The site on this bacterial autotransporter adhesin family protein posed a mixed chemical problem. An exposed strand offered backbone groups for hydrogen bonding, while nonpolar phenylalanine, valine and isoleucine side chains lay among glutamates. A binder had to cover the greasy surface without burying the nearby charges unpaired.

Target sequence: MSKYGFDIINGEEVPQLVITENYEIIGKHLGTVHVEKGTLFIKGELSGTLVIYEGASVVINTGGKQSGTVSVYEGATIQIKGKLSGTSTIHSGAEIIIEENAEMTGTTTNNGLIIIRGVFSGATSGNGEFRVEGNGYIKEPIIRDGVYYYV

Starting nanobody: QVQLVESGGGLVQAGGSLRLSCAASGRTDSLYHMGWFRQAPGKEREFVAAIYLPRKITYYADSVKGRFTISRDNAKNTVYLQMNSLKPEDTAVYYCAASEYYHGGRLRAEDFDYWGQGTQVTVSS

Backbone model:
Amino acid sequence: MSKYGFDIINGEEVPQLVITENYEIIGKHLGTVHVEKGTLFIKGELSGTLVIYEGASVVINTGGKQSGTVSVYEGATIQIKGKLSGTSTIHSGAEIIIEENAEMTGTTTNNGLIIIRGVFSGATSGNGEFRVEGNGYIKEPIIRDGVYYYV
Amino acid sequence: QVQLVESGGGLVQAGGSLRLSCAASGRTDSLYHMGWFRQAPGKEREFVAAIYLPRKITYYADSVKGRFTISRDNAKNTVYLQMNSLKPEDTAVYYCAASEYYHGGRLRAEDFDYWGQGTQVTVSS
Repeated sequence: MSKYGFDIINGEEVPQLVITENYEIIGKHLGTVHVEKGTLFIKGELSGTLVIYEGASVVINTGGKQSGTVSVYEGATIQIKGKLSGTSTIHSGAEIIIEENAEMTGTTTNNGLIIIRGVFSGATSGNGEFRVEGNGYIKEPIIRDGVYYYV
Repeated sequence: QVQLVESGGGLVQAGGSLRLSCAASGRTDSLYHMGWFRQAPGKEREFVAAIYLPRKITYYADSVKGRFTISRDNAKNTVYLQMNSLKPEDTAVYYCAASEYYHGGRLRAEDFDYWGQGTQVTVSS
């Protein structure tokens, strides 16, 4: 029985995945993943909601990607060596690291810390810090006729 | 026209801390970045740290990350450089700099339009 309930995937109820020790996603995973303890390694593709709780971590490996919704709680981290896209919320005391040659895109509410050694783009809100290191780059949005352009 | 005035330099023993301040005046609402460069005798001026004024985007040279922290006041007219775990190689004249243009990546001296007169930081062993 799933602690967090079920997703509906292709018309079927699928228990949401709960990670309490080191775990690898090598292929394609659809649905919600909760990382309570240990480290989730995303070597393949995670499409869905990713929730990372205090003390837990995620590594998106080179060639791996996450798309959908991400929530990173206080004391949790994500290290991105691949790609992260979609909608992200980084809570106070949480951290994301975008490594060289990695990218993070989409819409981000940042109330924690995002360290950028690769490329970050997309709309932002919140009072958190973006910290550019090495050859990291942030595309700043501008609005022209109601359309965002990232420079 | 923007004027930049540094303060807070001095002599400190290795392992110690110092806090530099840079106050901006004039047409400061046109600034995108403020930050710090340093220059030791006989060496080229090098980037230390910078901040994007409209929101909290910070930039650090590899040689100072983890030891130095840049911040700003709420009025966005003053930036601070908190320097911890100071080393003799941090000895230099520290210059405040400001830019009227957005730069999303690595910041170079030629990207900055305004400069302060500098404040000496000396770290003894």

All structures and binding outcomes here came from computation, and none was measured in the lab. Numbering runs sequentially along each chain, rather than by an antibody scheme. Every change was made in the binder, and all residues cited from 116 upward belong to the target.

In the starting model, the binder's CDR2 paired with the target backbone at Phe130 and Val132, while CDR3 hydrogen-bonded to Ile138 and Asn135. This design was the first lead, and each trial was compared with the current lead.

## Trial 1

Tyr52Arg/Lys56Arg/Gly105Tyr had a large predicted consequence for complex formation: a loss. In CDR2, Tyr52 had rested against target Glu140, and Lys56 had formed a salt bridge with Glu129. Gly105 in CDR3 had only grazed Gly136 and Tyr137. Arginine might have seemed suited to the glutamates, but the variant could not be placed reliably on the target, leaving the responsible change unknown. The lead was unchanged.

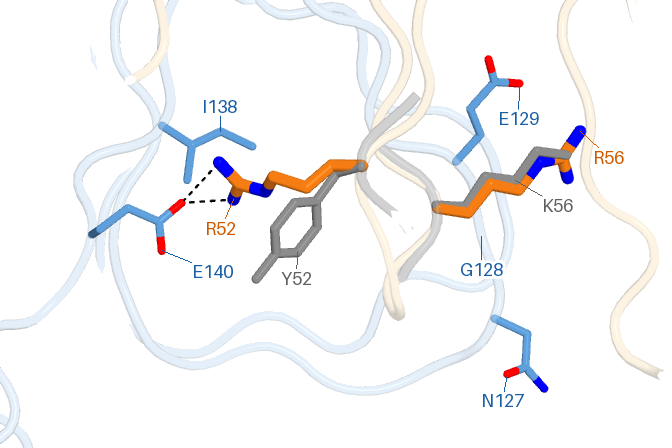
Lys56Arg and Tyr52Arg near target Glu129 and Glu140, with old side chains in gray, new ones in orange and target residues in blue. Throughout, dashed lines are the polar contacts of just the one model drawn; only those that persist from model to model count as bonds in the text.

## Trial 2

There was reason to expect weaker binding from Ile57Tyr/Gly104Glu/Arg106Gln. In CDR2, Tyr57 kept the isoleucine's packing on target Phe130 and Ile138 and added a hydrogen bond to Glu140. In CDR3, Glu104 retained the backbone bond to Ile138 and leaned on Tyr137, while Gln106 still bonded to Asn135. Elsewhere, binder Arg55 traded its Glu140 salt bridge for a hydrogen bond to Thr124, and Tyr60 lost its backbone bond to Val132. Making the binder more negative beside an acidic surface may have hurt. The changes were dropped.

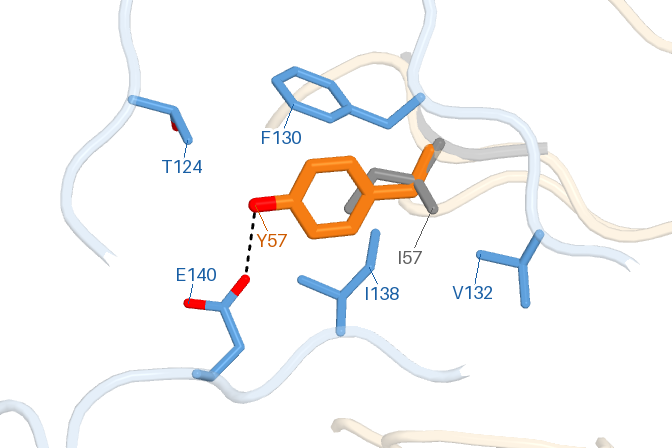
Ile57Tyr beside target Phe130, Ile138 and Glu140.

## Trial 3

As a result of Tyr52Ile/Tyr59Thr/Tyr102Asn, predicted affinity decreased sharply. Tyr52 and Tyr102 had both lain against target Glu140, with Tyr102 also bonding to the Ile138 backbone, and Tyr59 in CDR2 had covered Val132. No dependable complex emerged. The smaller replacements probably left too much surface uncovered, and none was kept.

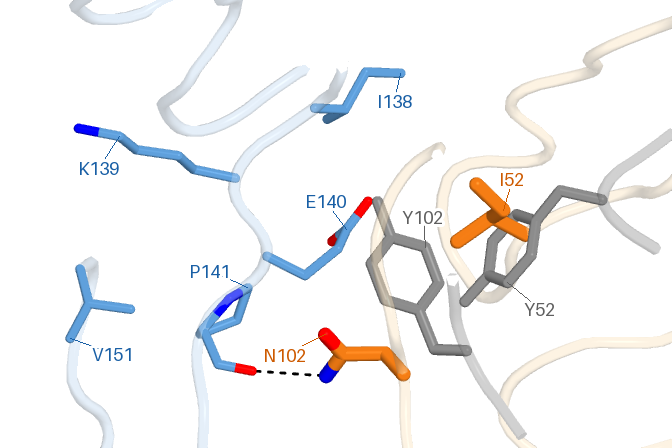
Tyr102Asn and Tyr52Ile near target Ile138, Lys139 and Glu140.

## Trial 4

The model's output for Ile57Leu/Thr58Ile/Tyr102Leu was severely impaired binding. Thr58 had sat within the CDR2 strand pairing, hydrogen-bonding to target Glu129 and the Phe130 backbone. Isoleucine has a similar branched shape but no hydroxyl. Leu102 likewise lacked the tyrosine's polar tip, and Leu57 reshaped the side chain facing Phe130 and Ile138. Lost hydrogen bonds were a plausible cause, though the binder's position was too uncertain to tell. The lead stayed.

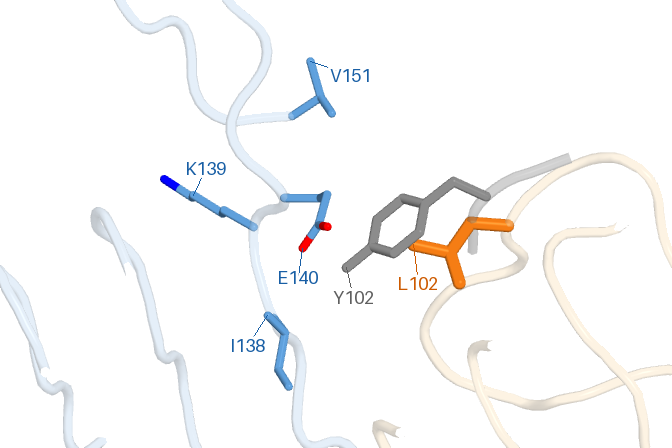
Tyr102Leu, laid onto the earlier design's pose, near target Ile138, Glu140 and Val151.

## Trial 5

Introducing Ile57Tyr alone gave an improvement in predicted binding. The ring preserved the packing on target Phe130 and Ile138 and extended to Glu140, where it made a hydrogen bond. Tyrosine apparently suited this boundary between nonpolar and charged surface, even though binder Tyr60 lost its backbone bond to Val132. This also suggested that the decline in trial 2 came from one or both CDR3 changes. The variant became the current lead.

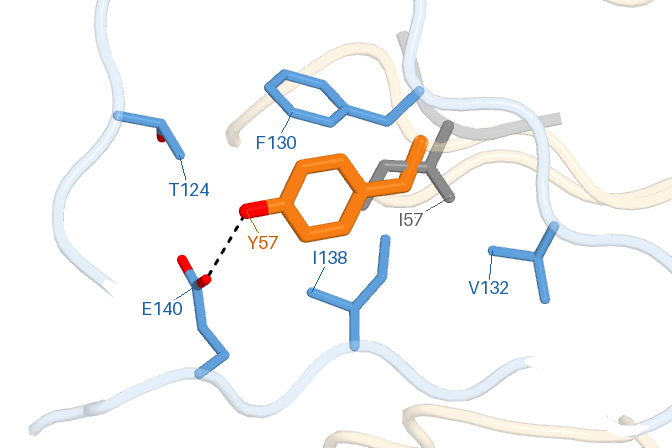
Ile57Tyr among target Phe130, Val132, Ile138 and Glu140.

## Trial 6

For Tyr57Phe/Tyr59Lys/Gly104Ser, the computed effect on complex formation was a large loss. Phe57 removed the hydroxyl that had reached target Glu140, Lys59 put a charge where a ring had covered Val132, and Ser104 added a side chain at the backbone link to Ile138. Any of these could have mattered, and the model offered no trustworthy arrangement to distinguish them. All were discarded.

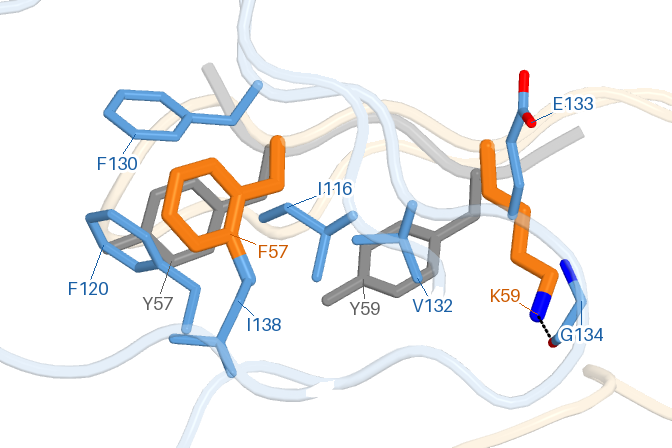
Tyr57Phe and Tyr59Lys near target Phe130, Val132 and Ile138.

## Trial 7

Lys56His/Tyr101Glu was expected to make binding stronger. In the current lead, Lys56 packed on target Glu129 but no longer formed a salt bridge, so replacing it probably cost little. His56 kept that packing and the backbone bond to Phe130, and its compact ring also reached Gly128. In CDR3, Glu101 gave up the tyrosine's contact with Arg144 and found no lasting partner. Neither change could be credited alone, and both entered the lead.

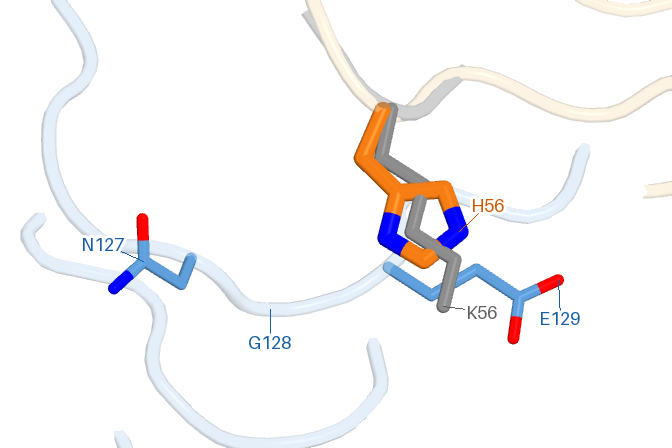
Lys56His beside target Asn127, Gly128 and Glu129.

## Trial 8

With Tyr102Phe/Gly104Asn/Gly105Thr, modelled affinity fell steeply. Tyr102 had bonded to the target's Ile138 backbone while packing on Glu140, Ile142 and Val151. Phenylalanine kept the ring without the hydroxyl, and replacing both glycines may have restricted the loop where it approached Gly136 to Ile138. The variant settled into no reliable position and was set aside.

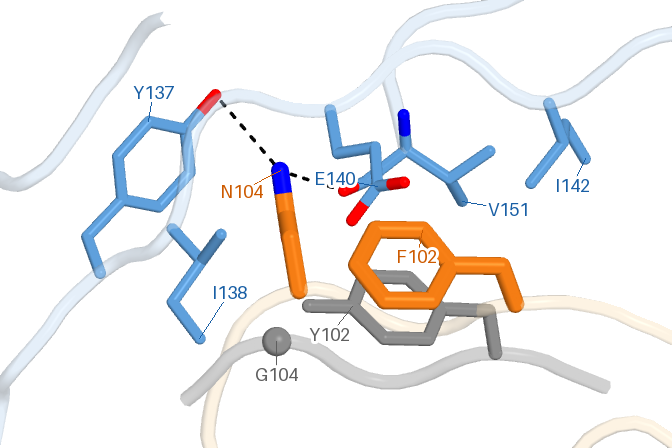
Tyr102Phe and Gly104Asn near target Tyr137, Ile138 and Glu140.

## Trial 9

The prediction for Tyr52Trp/Arg106Lys was greatly impaired binding. Tyr52 had packed on and hydrogen-bonded to target Glu140, whereas Trp52 made no persistent contact. Lys106 only brushed Gly134 and Asn135, without the arginine's hydrogen bond, so keeping the positive charge did not preserve that interaction. Binder Arg55 and Tyr57 also lost their polar links to Glu140, and His56 left Gly128, suggesting a wider disturbance of CDR2. The lead stood.

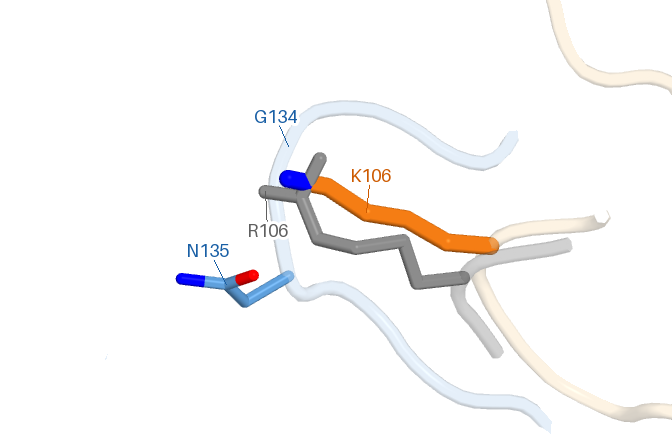
Arg106Lys beside target Gly134 and Asn135.

## Trial 10

Introducing Tyr57Ile brought a decline in predicted binding. Isoleucine still covered target Phe130 and Ile138 but neither touched nor bonded to Glu140. This mirrored trial 5 and supported the inference that reaching the glutamate helped in this setting. Tyr57 stayed in the lead.

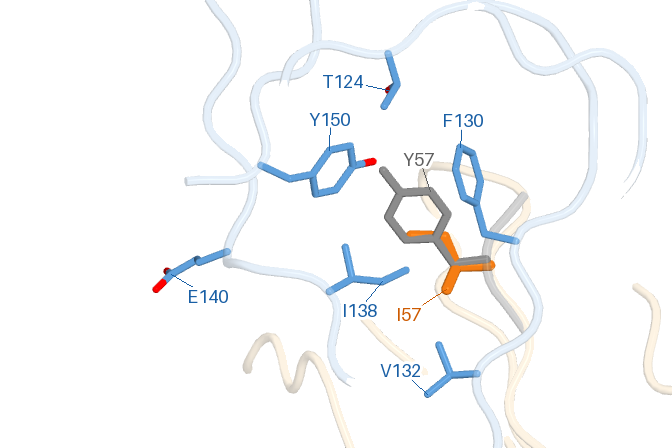
Tyr57Ile near target Phe130, Ile138 and Glu140.

## Trial 11

The modelled consequence of Arg55Asn/Tyr57Pro/Gly105Leu was a large loss in complex formation. Arg55 had linked target Thr124 and Glu140, a span that the short, neutral asparagine was unlikely to cover. Proline removed the ring at 57 and may have distorted the pairing strand, while Leu105 added bulk near Gly136 and Tyr137. With no credible bound structure, these remained guesses, and nothing was retained.

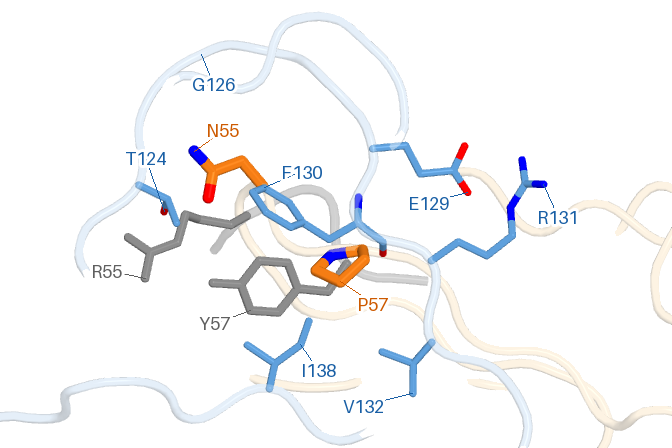
Tyr57Pro and Arg55Asn, laid onto the earlier design's pose, near target Thr124, Glu129 and Phe130.

## Trial 12

There were grounds to expect stronger binding from Tyr32Asp/Tyr57Ile/Tyr102Trp. Trp102 gave up the tyrosine's bond to the target's Ile138 backbone and its contacts with Ile142 and Val151, spreading instead across Ile138, Lys139, Glu140, Pro141 and Tyr150. Ile57 lost Glu140 but now reached Tyr150 as well as Phe130 and Ile138. In CDR1, Asp32 dropped the contact with Ile142.

Binder Tyr52 and Arg55 also released Glu140, while Arg55 gained packing on Tyr148 and Tyr60 regained its backbone bond to Val132. Since Tyr57Ile alone had been unfavorable, its value seemed to depend on its companions, perhaps because the broad indole favored a fit built on packing. All three changes passed into the lead.

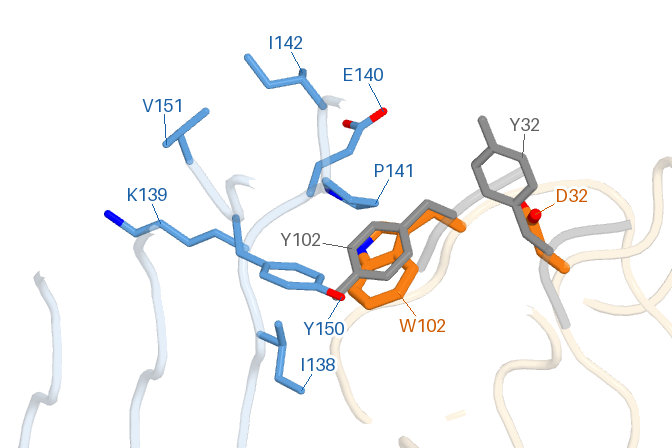
Tyr102Trp and Tyr32Asp near target Ile138, Glu140, Pro141, Ile142 and Tyr150.

## Trial 13

Following Arg106Ser, computed affinity decreased greatly. The arginine's hydrogen bond to target Asn135 gave way to glancing contact with Gly134, Asn135 and Gly136. In CDR2, Arg55, His56 and Ile57 lost their packing on Tyr148, Gly128 and Tyr150, respectively. A firm contact at 106 may therefore have helped seat the whole binder. Serine was not kept.

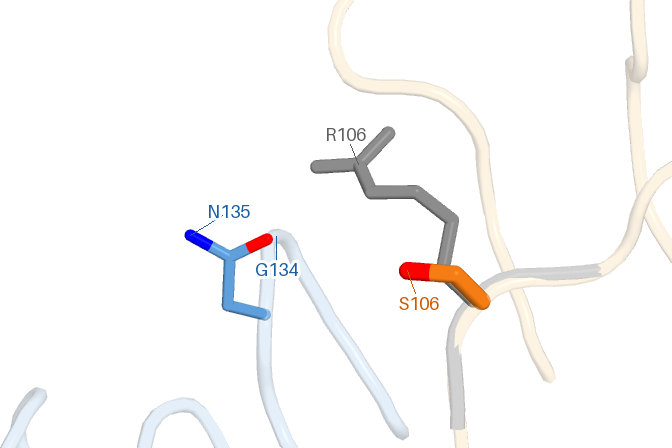
Arg106Ser beside target Gly134 and Asn135.

## Trial 14

For Glu100Leu/Arg106Pro/Asp111Gln, the model indicated improved binding. Pro106 packed against target Asn135 in place of the hydrogen bond, and framework Asp62 gained a bond to the Gly134 backbone. CDR3 positions 100 and 111 had no stable target contact before or after. Proline may have stiffened the loop, and removing two acids may have eased repulsion from the target's glutamates, but these effects were not separated. This became the current lead.

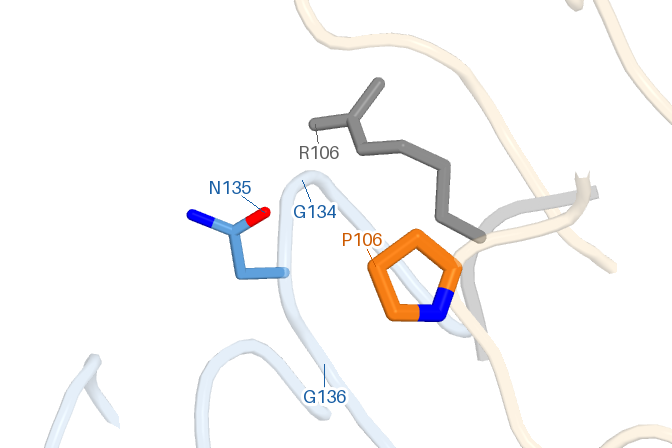
Arg106Pro beside target Gly134, Asn135 and Gly136.

## Trial 15

Introducing Gly104Gln produced a large decline in predicted binding. Glutamine packed on target Tyr137, but the backbone bond to Ile138 disappeared. Binder Pro54 gained contact with Tyr148, while Arg55 lost its bond to Thr124, Lys65 its packing on Glu133, and Trp102 its packing on Tyr150. Glu104 had preserved the backbone bond in trial 2, so a side chain here did not always break it, but glycine probably let the loop sit most comfortably. The change was dropped.

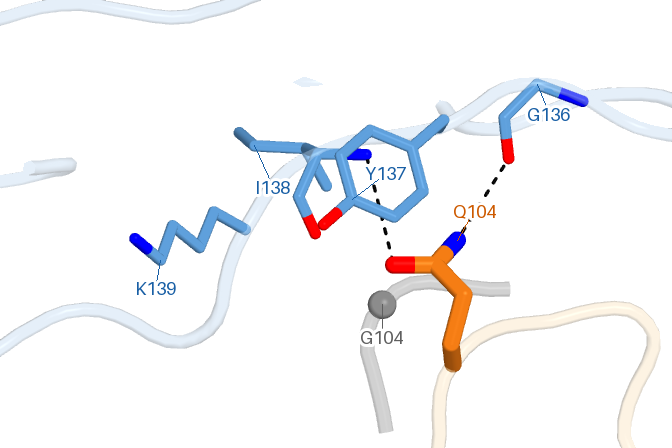
Gly104Gln near target Gly136, Tyr137 and Ile138.

## The resulting design

The best design came from trial 14 and carried Tyr32Asp/Lys56His/Glu100Leu/Tyr101Glu/Tyr102Trp/Arg106Pro/Asp111Gln, with position 57 back at isoleucine. Its predicted binding was far better than that of the starting design, and its interface was modelled with confidence.

Final sequence: QVQLVESGGGLVQAGGSLRLSCAASGRTDSLDHMGWFRQAPGKEREFVAAIYLPRHITYYADSVKGRFTISRDNAKNTVYLQMNSLKPEDTAVYYCAASLEWHGGPLRAEQFDYWGQGTQVTVSS

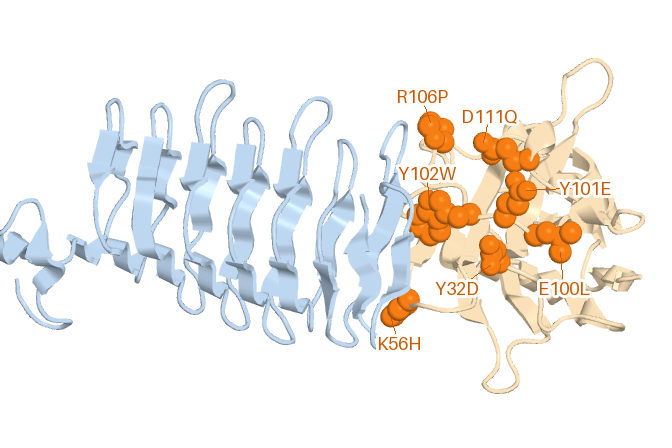
The whole final complex, with the target in pale blue, the binder in pale orange and side chains that differ from the start as orange spheres.

## What the predictions favored

The predictions favored a CDR2 strand paired with target Phe130 and Val132 through the backbones of His56, Thr58 and framework Tyr60. Along it, the best design had a hydroxyl at 58 for Glu129, a ring at 59 over Val132, and Arg55 reaching Thr124 and Tyr148. Framework Asp62 and Lys65 met Gly134 and Glu133, although Lys65 remained close to the like-charged Arg117. Position 57 called for nonpolar bulk on Phe130 and Ile138: tyrosine was preferred alongside Tyr102, while isoleucine served alongside Trp102 and Asp32.

In CDR3, the predictions favored a large aromatic at 102, glycine at 104 for backbone bonding to Ile138, and a residue at 106 that engaged Asn135, as arginine did by hydrogen bonding and proline by packing. The clearest things to avoid were glutamine at 104 and serine at 106, each tested alone. Replacing Tyr52, Arg55, Thr58, Tyr59 or Gly105, or putting a non-aromatic residue at 102, also accompanied large predicted losses, though only in combination with other changes.